An isoleucine on a loop, next door to a glutamate, is the landmark of this site on a bacterial aspartate kinase. It offers a greasy contact point at the edge of a set of strands that mix hydrophobic, polar and charged side chains. The binder is a nanobody (VHH) of 117 residues, numbered sequentially along the chain rather than by an antibody scheme. Every structure and every verdict on binding here comes from computation, with no experimental measurement behind it.

Target sequence: MKEVKSMEDVLVRGIALSKNQAKISIDGVPDVPGTAAKIFTALAKENINIDLIVQGAPDAEGKSEITFTVSRDEADKAVEIMEKVKEELGAKRVTCDKEVAKVSIVGVGMRTHPGVAARMFSALAKENINIELISTSEILISCLVREKEGEKAVKILHKEFELEKE

Starting nanobody: QVQLQESGGGLVEAGGSLRLSCLGSGLSSSFEFVGWFRQAPGKEREFVASINSGGGYTNYADSVKGRFTISRDNAKNTVYLQMSSLKPEDTAVYYCAGLTSSIREVWGQGTQVTVSS

Structure prediction before any mutation:
Amino acid sequence: MKEVKSMEDVLVRGIALSKNQAKISIDGVPDVPGTAAKIFTALAKENINIDLIVQGAPDAEGKSEITFTVSRDEADKAVEIMEKVKEELGAKRVTCDKEVAKVSIVGVGMRTHPGVAARMFSALAKENINIELISTSEILISCLVREKEGEKAVKILHKEFELEKE
Amino acid sequence: QVQLQESGGGLVEAGGSLRLSCLGSGLSSSFEFVGWFRQAPGKEREFVASINSGGGYTNYADSVKGRFTISRDNAKNTVYLQMSSLKPEDTAVYYCAGLTSSIREVWGQGTQVTVSS
Repeated sequence: MKEVKSMEDVLVRGIALSKNQAKISIDGVPDVPGTAAKIFTALAKENINIDLIVQGAPDAEGKSEITFTVSRDEADKAVEIMEKVKEELGAKRVTCDKEVAKVSIVGVGMRTHPGVAARMFSALAKENINIELISTSEILISCLVREKEGEKAVKILHKEFELEKE
Repeated sequence: QVQLQESGGGLVEAGGSLRLSCLGSGLSSSFEFVGWFRQAPGKEREFVASINSGGGYTNYADSVKGRFTISRDNAKNTVYLQMSSLKPEDTAVYYCAGLTSSIREVWGQGTQVTVSS
């Protein structure tokens, strides 16, 4: 029986898993104003929602990599769009990885309570689950993991945060 | 376009009941998680209740346990919040938020609930 309730336990209200994910990267993009806008405007024109956006630091030539996720159902269309954008920008390569899953904890105050994220990441690391991308919002802390690790991650997080069924 | 729309808010006397509805619409309108949140003037938004896609996992804030019940009708893409034994402190704008199948959060516009003493 647990006698002491952690503040992070009070904030976490659920765990979500989605295998409907694809990770798309475009490498060798110019690191100048307007590059990200061009990429994401092109996807938005086709009504493709994107998530989990990360841009790497520029290399010696001022080129960087932008990585984001889309739904797996939209991945092929997104890649087609990104191949055209690649040619327009003079970028090197577009890659698509569909072997990923998004695992999220849901609650309130996620962005302002770093202890929740630390507990989430520590619990996953203890079980050797690698985290590839991280994003937060008002109600979500989300991680991208290997698809095969998705259900295991959910089980670990349910245990860590002691979620109840009613 | 994926959207959520709340309904059912209004003015009610203390001790009364209301049922809020959260209707999902759009191409991929089956939400993996739906939660109710509320915000009173000058206060931070707080969690009220949540339900998963299968309906088997519900969660409630301590302040509403035993008084509020969350449920869902997947055929209608609707989540309900049955509120009973309402108190003046339940007065707030109530928002539903859902997660798409790709875990993208979607928020409704909110519905006002006012509980008079």

That isoleucine is the target's Ile139. In the starting model, the binder's framework residues Phe37 and Trp107 rest against it, while framework Arg45 forms a salt bridge with the neighbouring Glu138. The binder's Phe33 in CDR1 lies on target Val106, framework Phe47 meets Arg13 and Val108, and Asn59 in CDR2 also leans on Arg13. CDR3 crosses the strands and makes backbone hydrogen bonds to the target's Ser18, Gln21 and Lys102. Each candidate is made from, and compared with, the best design so far, called the parent.

The first candidate changes tyrosine 57 to aspartate in CDR2, along with leucine 99 to lysine and serine 102 to threonine in CDR3. The predicted loss is large, and the nanobody can no longer be placed with confidence. In the parent, Tyr57 has no lasting contact, Leu99 sits on the target's Val106 and Leu140, and Ser102 uses its backbone to bond with the target's Gln21 and Lys102. Putting a charge on that hydrophobic pair is a plausible cause, though the three changes cannot be separated.

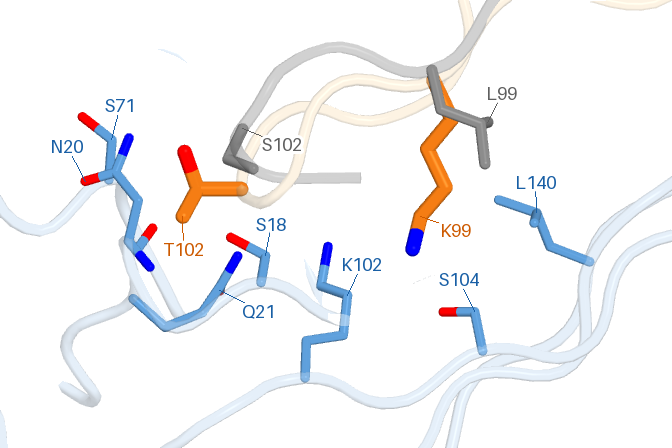
Serine 102 to threonine and leucine 99 to lysine, laid onto the parent's pose near target Gln21, Lys102 and Leu140, with old side chains gray, new ones orange and target residues blue. Only one of the repeated predictions is pictured each time, with dashes for its possible hydrogen bonds; the text follows the consensus of the predictions, so the two can differ.

Next come tyrosine 57 to tryptophan and threonine 58 to isoleucine in CDR2, with arginine 104 to alanine in CDR3. Computed binding goes down, and the pose becomes uncertain. Of the three original residues, only Arg104 has a steady partner, the target's Asn49. Alanine probably cannot reach it, but the more hydrophobic CDR2 could equally be responsible.

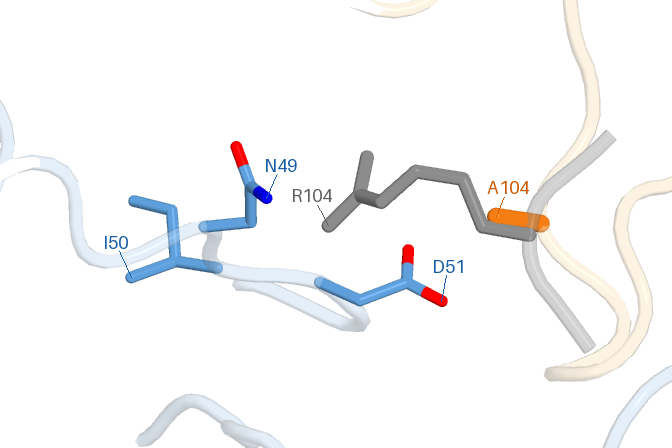
Arginine 104 to alanine, beside target Asn49, Ile50 and Asp51.

Changing isoleucine 103 to glycine, in the middle of CDR3, brings a predicted gain. The isoleucine lies against the target's Ala16, Leu17, Ser18, Lys102, Ser104 and Leu140. Glycine gives up all that packing and keeps only the backbone hydrogen bond to Lys102, so the contacts alone do not explain the result. Isoleucine branches close to the backbone, and removing it may let the loop settle with less strain. This candidate becomes the parent.

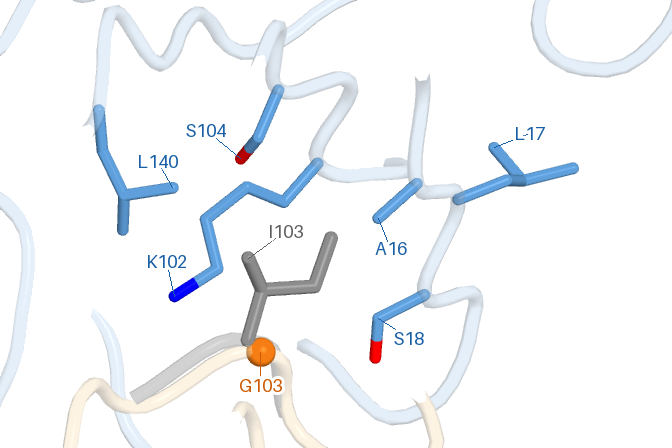
Isoleucine 103 to glycine, with target Ala16, Leu17, Ser18, Lys102, Ser104 and Leu140.

With phenylalanine 33 to tyrosine in CDR1, plus leucine 99 to asparagine and glycine 103 to methionine in CDR3, the predicted effect is strongly negative. No reliable pose remains. The parent's Phe33 and Leu99 cover the target's Val106 and Leu140 respectively, and both replacements bring polar groups to those nonpolar surfaces. Methionine also adds a long side chain where glycine bonds to target Lys102. Any of these could contribute.

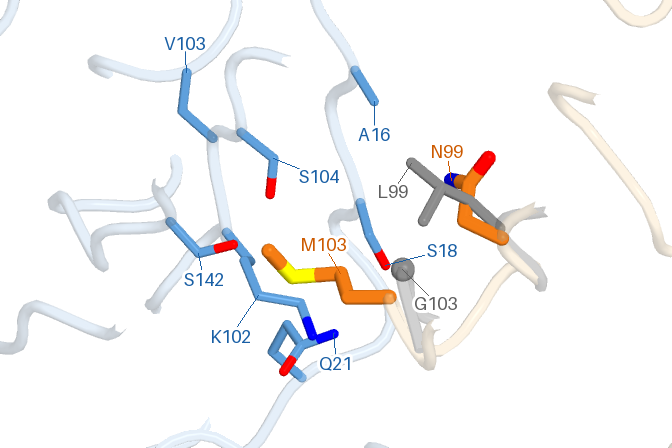
Glycine 103 to methionine and leucine 99 to asparagine, laid onto the parent's pose near target Ala16, Ser18, Lys102 and Ser104.

Phenylalanine 33 to leucine, made alone, sends computed binding sharply down. The contact at stake is the CDR1 ring lying on target Val106, and with leucine the model finds no dependable placement. Since leucine is also hydrophobic, the position seems to need the size and flat shape of phenylalanine, whether to cover the valine or to support the nanobody's own loops.

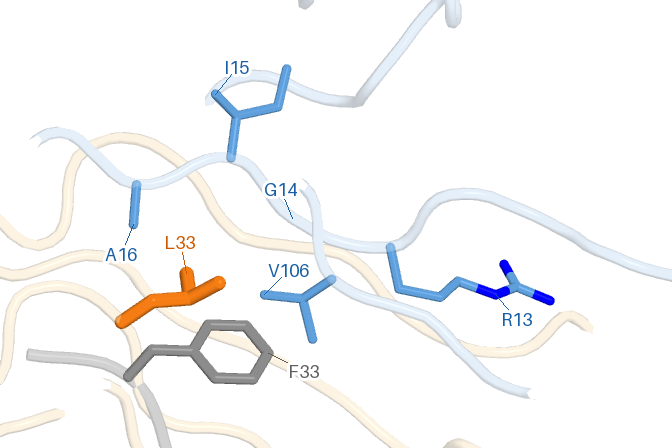
Phenylalanine 33 to leucine, near target Arg13, Ala16 and Val106.

The next candidate combines tyrosine 57 to histidine and asparagine 59 to tyrosine in CDR2 with leucine 99 to phenylalanine in CDR3. The result is a predicted loss. Phe99 covers more of the target than leucine does, adding Ala16, Ser104 and Val106 to Leu140, and the binder's Phe33 now reaches Arg13. However, the parent's Asn59 hydrogen bonds to target Arg13, including its backbone, whereas Tyr59 merely rests against it. The binder's Ser102 also loses its backbone bond to target Lys102, and His57 drops the tyrosine's faint contact with the target's C-terminal tail. The added packing apparently fails to make up for the lost hydrogen bonds, although no single change can be blamed.

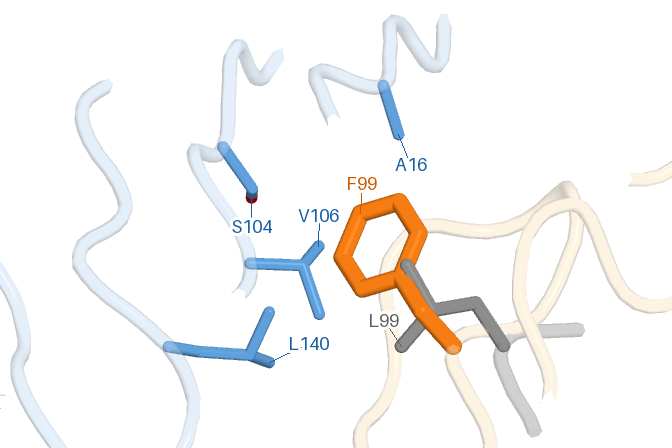
Leucine 99 to phenylalanine, with target Ala16, Ser104, Val106 and Leu140.

Glycine 103 to leucine leaves computed binding about level. Leucine keeps the backbone bond to target Lys102 and packs against Ala16, Leu17, Ser18 and Lys102, while the binder's Glu105 loses its contact with Leu140. There is evidently room for a side chain here, but filling it earns nothing overall. Leucine branches farther from the backbone than isoleucine, which fits the idea that shape, more than bulk, was the original problem. The parent keeps its glycine.

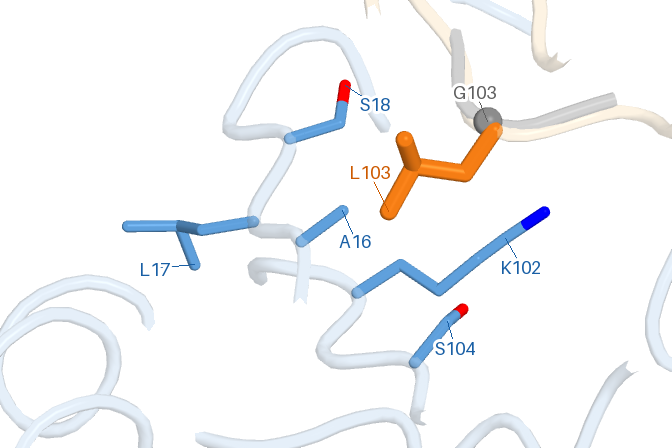
Glycine 103 to leucine, with target Ala16, Leu17, Ser18, Lys102 and Ser104.

Three CDR3 changes, alanine 97 to serine, arginine 104 to glutamine and glutamate 105 to methionine, together give a large predicted loss. The modelled complex is no longer trustworthy. In the parent, Ala97 grazes target Ile139 and Arg104 lies against Asn49 and Asp51. Glu105 hydrogen bonds to target Ser137 while its carbon chain rests on Ile139 and Leu140. Methionine could imitate that packing but is a poor hydrogen bond acceptor, making it a reasonable, unproven suspect.

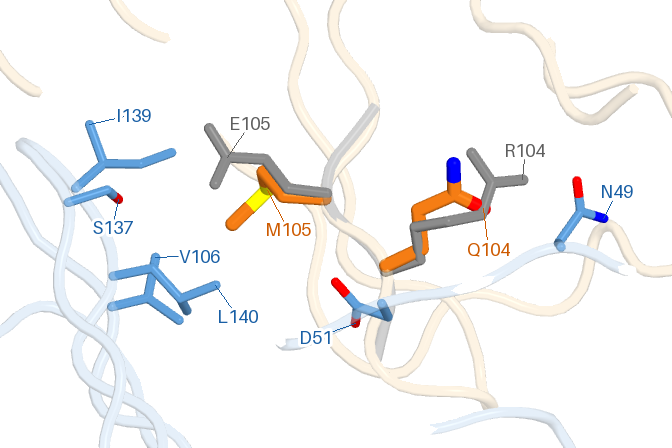
Glutamate 105 to methionine and arginine 104 to glutamine, near target Asn49, Asp51, Ser137, Ile139 and Leu140.

Computed binding falls steeply with tyrosine 57 to arginine and threonine 58 to lysine in CDR2, plus alanine 97 to arginine in CDR3. The parent's Tyr57 and Thr58 only brush the target's tail around Glu164. Positive charges might seem to suit that acidic stretch, yet no convincing pose emerges. Ala97 sits beside target Ile139, where a long, charged arginine could disturb the hydrophobic contact with the framework.

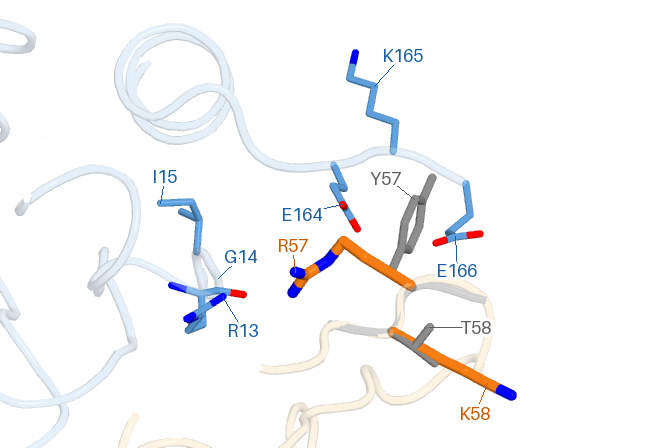
Tyrosine 57 to arginine and threonine 58 to lysine, laid onto the parent's pose near target Arg13, Glu164, Lys165 and Glu166.

Tyrosine 57 to arginine by itself has an essentially neutral predicted effect. Light contact with the target's Glu164, Lys165 and Glu166 gives way to equally light contact with His158 and Glu164, and no salt bridge forms. This suggests that the previous loss comes from the changes at binder positions 58 or 97, or from the combination. The parent stays as it is.

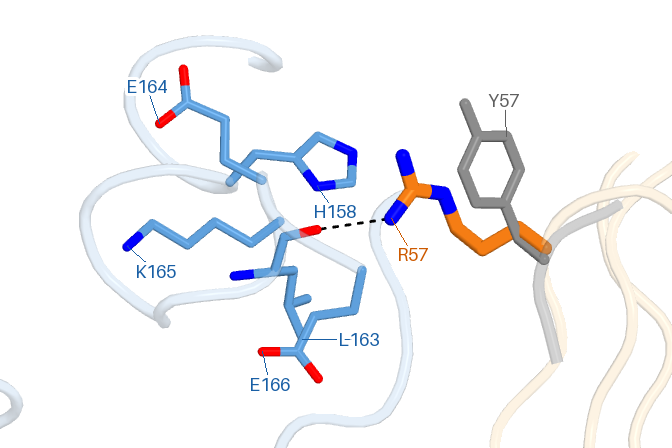
Tyrosine 57 to arginine, near target His158, Glu164, Lys165 and Glu166.

For glycine 103 to glutamate in CDR3, the predicted effect is heavily negative. The parent's backbone bond here is to target Lys102, but having a lysine nearby does not secure a stable pose for the acidic variant. Isoleucine and leucine at this position both lie against the target's Ala16 and Leu17. A carboxylate pointing the same way would probably shed water without finding a good partner.

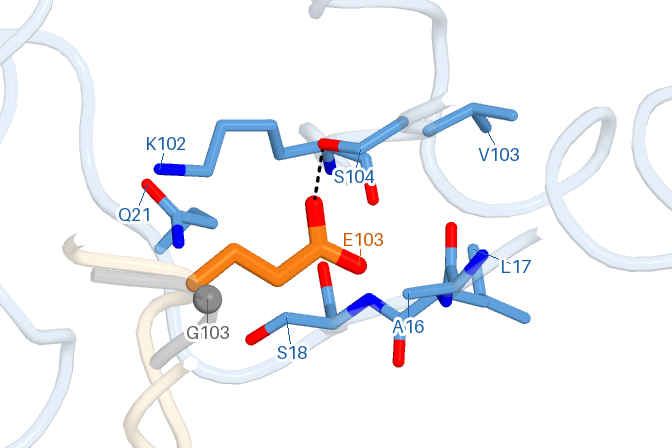
Glycine 103 to glutamate, with target Ala16, Leu17, Ser18, Lys102 and Ser104.

Glycine 54 to aspartate in CDR2 produces no clear predicted gain or loss. Neither residue keeps up any contact with the target, so the new charge presumably faces solvent. The change is not carried forward.

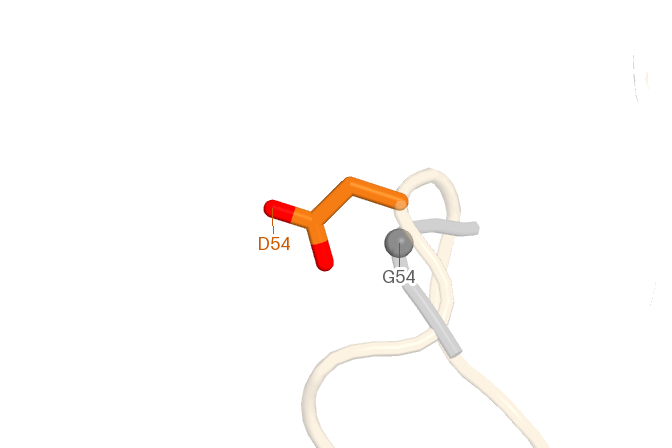
Glycine 54 to aspartate, with no target residue close enough to be drawn.

Another candidate changes glycine 56 to tyrosine in CDR2, with serine 102 to tyrosine and arginine 104 to leucine in CDR3. Computed binding goes up by a wide margin. Tyr102 trades the serine's backbone bonds to the target's Gln21 and Lys102 for packing against Asn20 and Ser71. Leu104 only skims target Asn49, where arginine lay on both Asn49 and Asp51, and Tyr56, like the glycine, has no steady contact.

The bonding along CDR3 also shifts. The binder's Thr100 takes over from Ser101 in making a backbone hydrogen bond to target Ser18, while Ser101 now pairs backbone to backbone with the target's Lys19 and Asn20. The binder's Leu99 eases off Leu140. Main-chain pairing satisfies polar groups on both partners and, with the new ring contact, may hold the loop more firmly. The credit belongs to the three changes as a set, and all pass into the new parent.

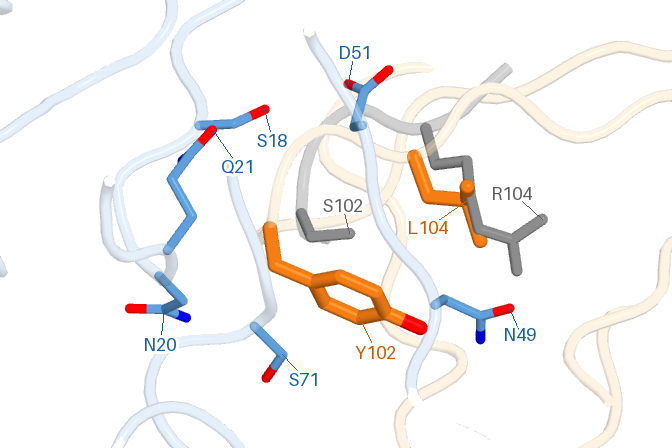
Serine 102 to tyrosine and arginine 104 to leucine, with target Asn20, Gln21, Asn49, Asp51 and Ser71.

A large predicted loss follows from leucine 99 to glutamate, tyrosine 102 to asparagine and leucine 104 to threonine, all in CDR3. The model cannot settle on a placement. Asparagine removes the ring that meets the target's Asn20 and Ser71, and threonine shortens a residue that hardly reaches Asn49. Glutamate puts a charge where Leu99 lightly touches the target's Ala16, Ser18, Lys102, Ser104 and Leu140. Every polar replacement of Leu99 has accompanied a large loss, but always alongside other changes.

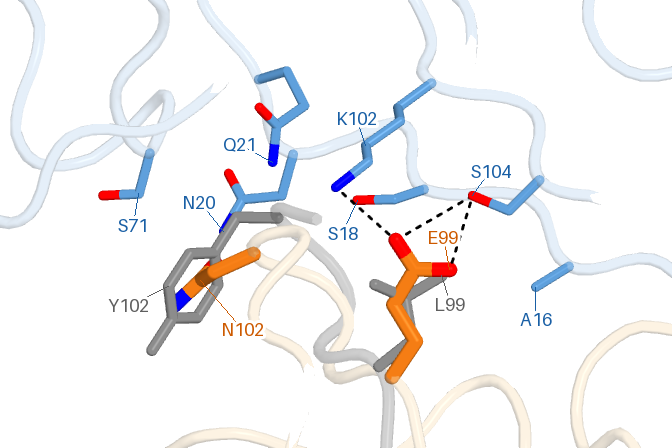
Leucine 99 to glutamate and tyrosine 102 to asparagine, near target Ala16, Asn20, Ser71, Lys102 and Ser104.

Glutamate 32 to tyrosine in CDR1 drives computed binding far down. The glutamate makes only glancing contact with the target's Leu17 and Ser18, yet the tyrosine variant has no credible pose. So slight a contact does not explain the result, though the ring might crowd the place where CDR3 meets that strand.

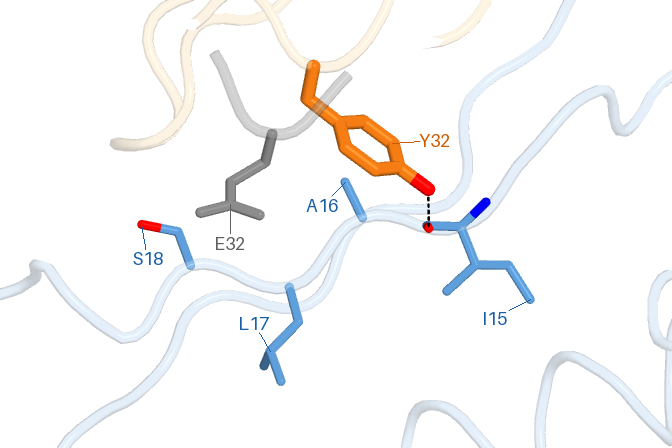
Glutamate 32 to tyrosine, beside target Ile15, Ala16, Leu17 and Ser18.

The best design overall carries glycine 56 to tyrosine, serine 102 to tyrosine, isoleucine 103 to glycine and arginine 104 to leucine. It shows a large predicted gain over the start, and its modelled interface is moderately confident.

Final nanobody: QVQLQESGGGLVEAGGSLRLSCLGSGLSSSFEFVGWFRQAPGKEREFVASINSGGYYTNYADSVKGRFTISRDNAKNTVYLQMSSLKPEDTAVYYCAGLTSYGLEVWGQGTQVTVSS

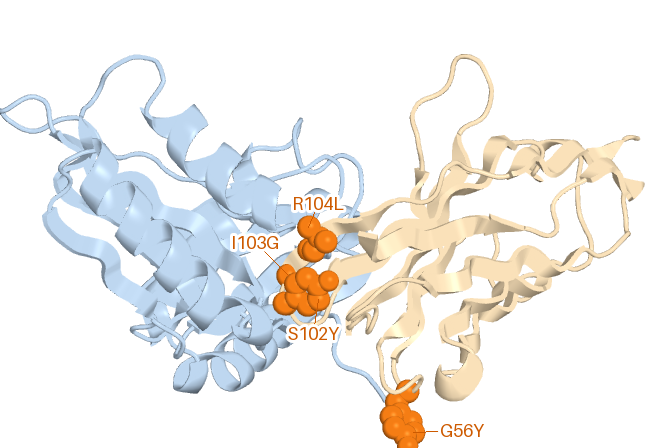
The whole final complex, with the target pale blue, the binder pale orange and the side chains that differ from the start as orange spheres.

Against this target, the predictions favor a hydrophobic anchor paired with backbone hydrogen bonding from CDR3. The anchor uses the binder's Phe37 and Trp107 on target Ile139, Phe33 on Val106, Phe47 on Arg13 and Arg45 paired with Glu138. Of these binder residues, only Phe33 is varied, and leucine is no substitute for it. The best model also keeps the binder's Asn59 bonded to target Arg13 and Glu105 bonded to Ser137, so both are worth leaving as hydrogen bond partners.

In CDR3, the predictions favor backbone bonds from binder positions 100, 101 and 103 to the target's Ser18, Lys19, Asn20 and Lys102. Position 103 does best with glycine or leucine. Tyrosine at 102, lying on target Asn20 and Ser71, is favored in company with Tyr56 and Leu104. The models argue against glutamate at binder position 103, tyrosine at 32 and, less certainly, polar or charged residues at 97 and 99. Adding charge at the edge of CDR2, at position 54 or 57, brings no predicted benefit.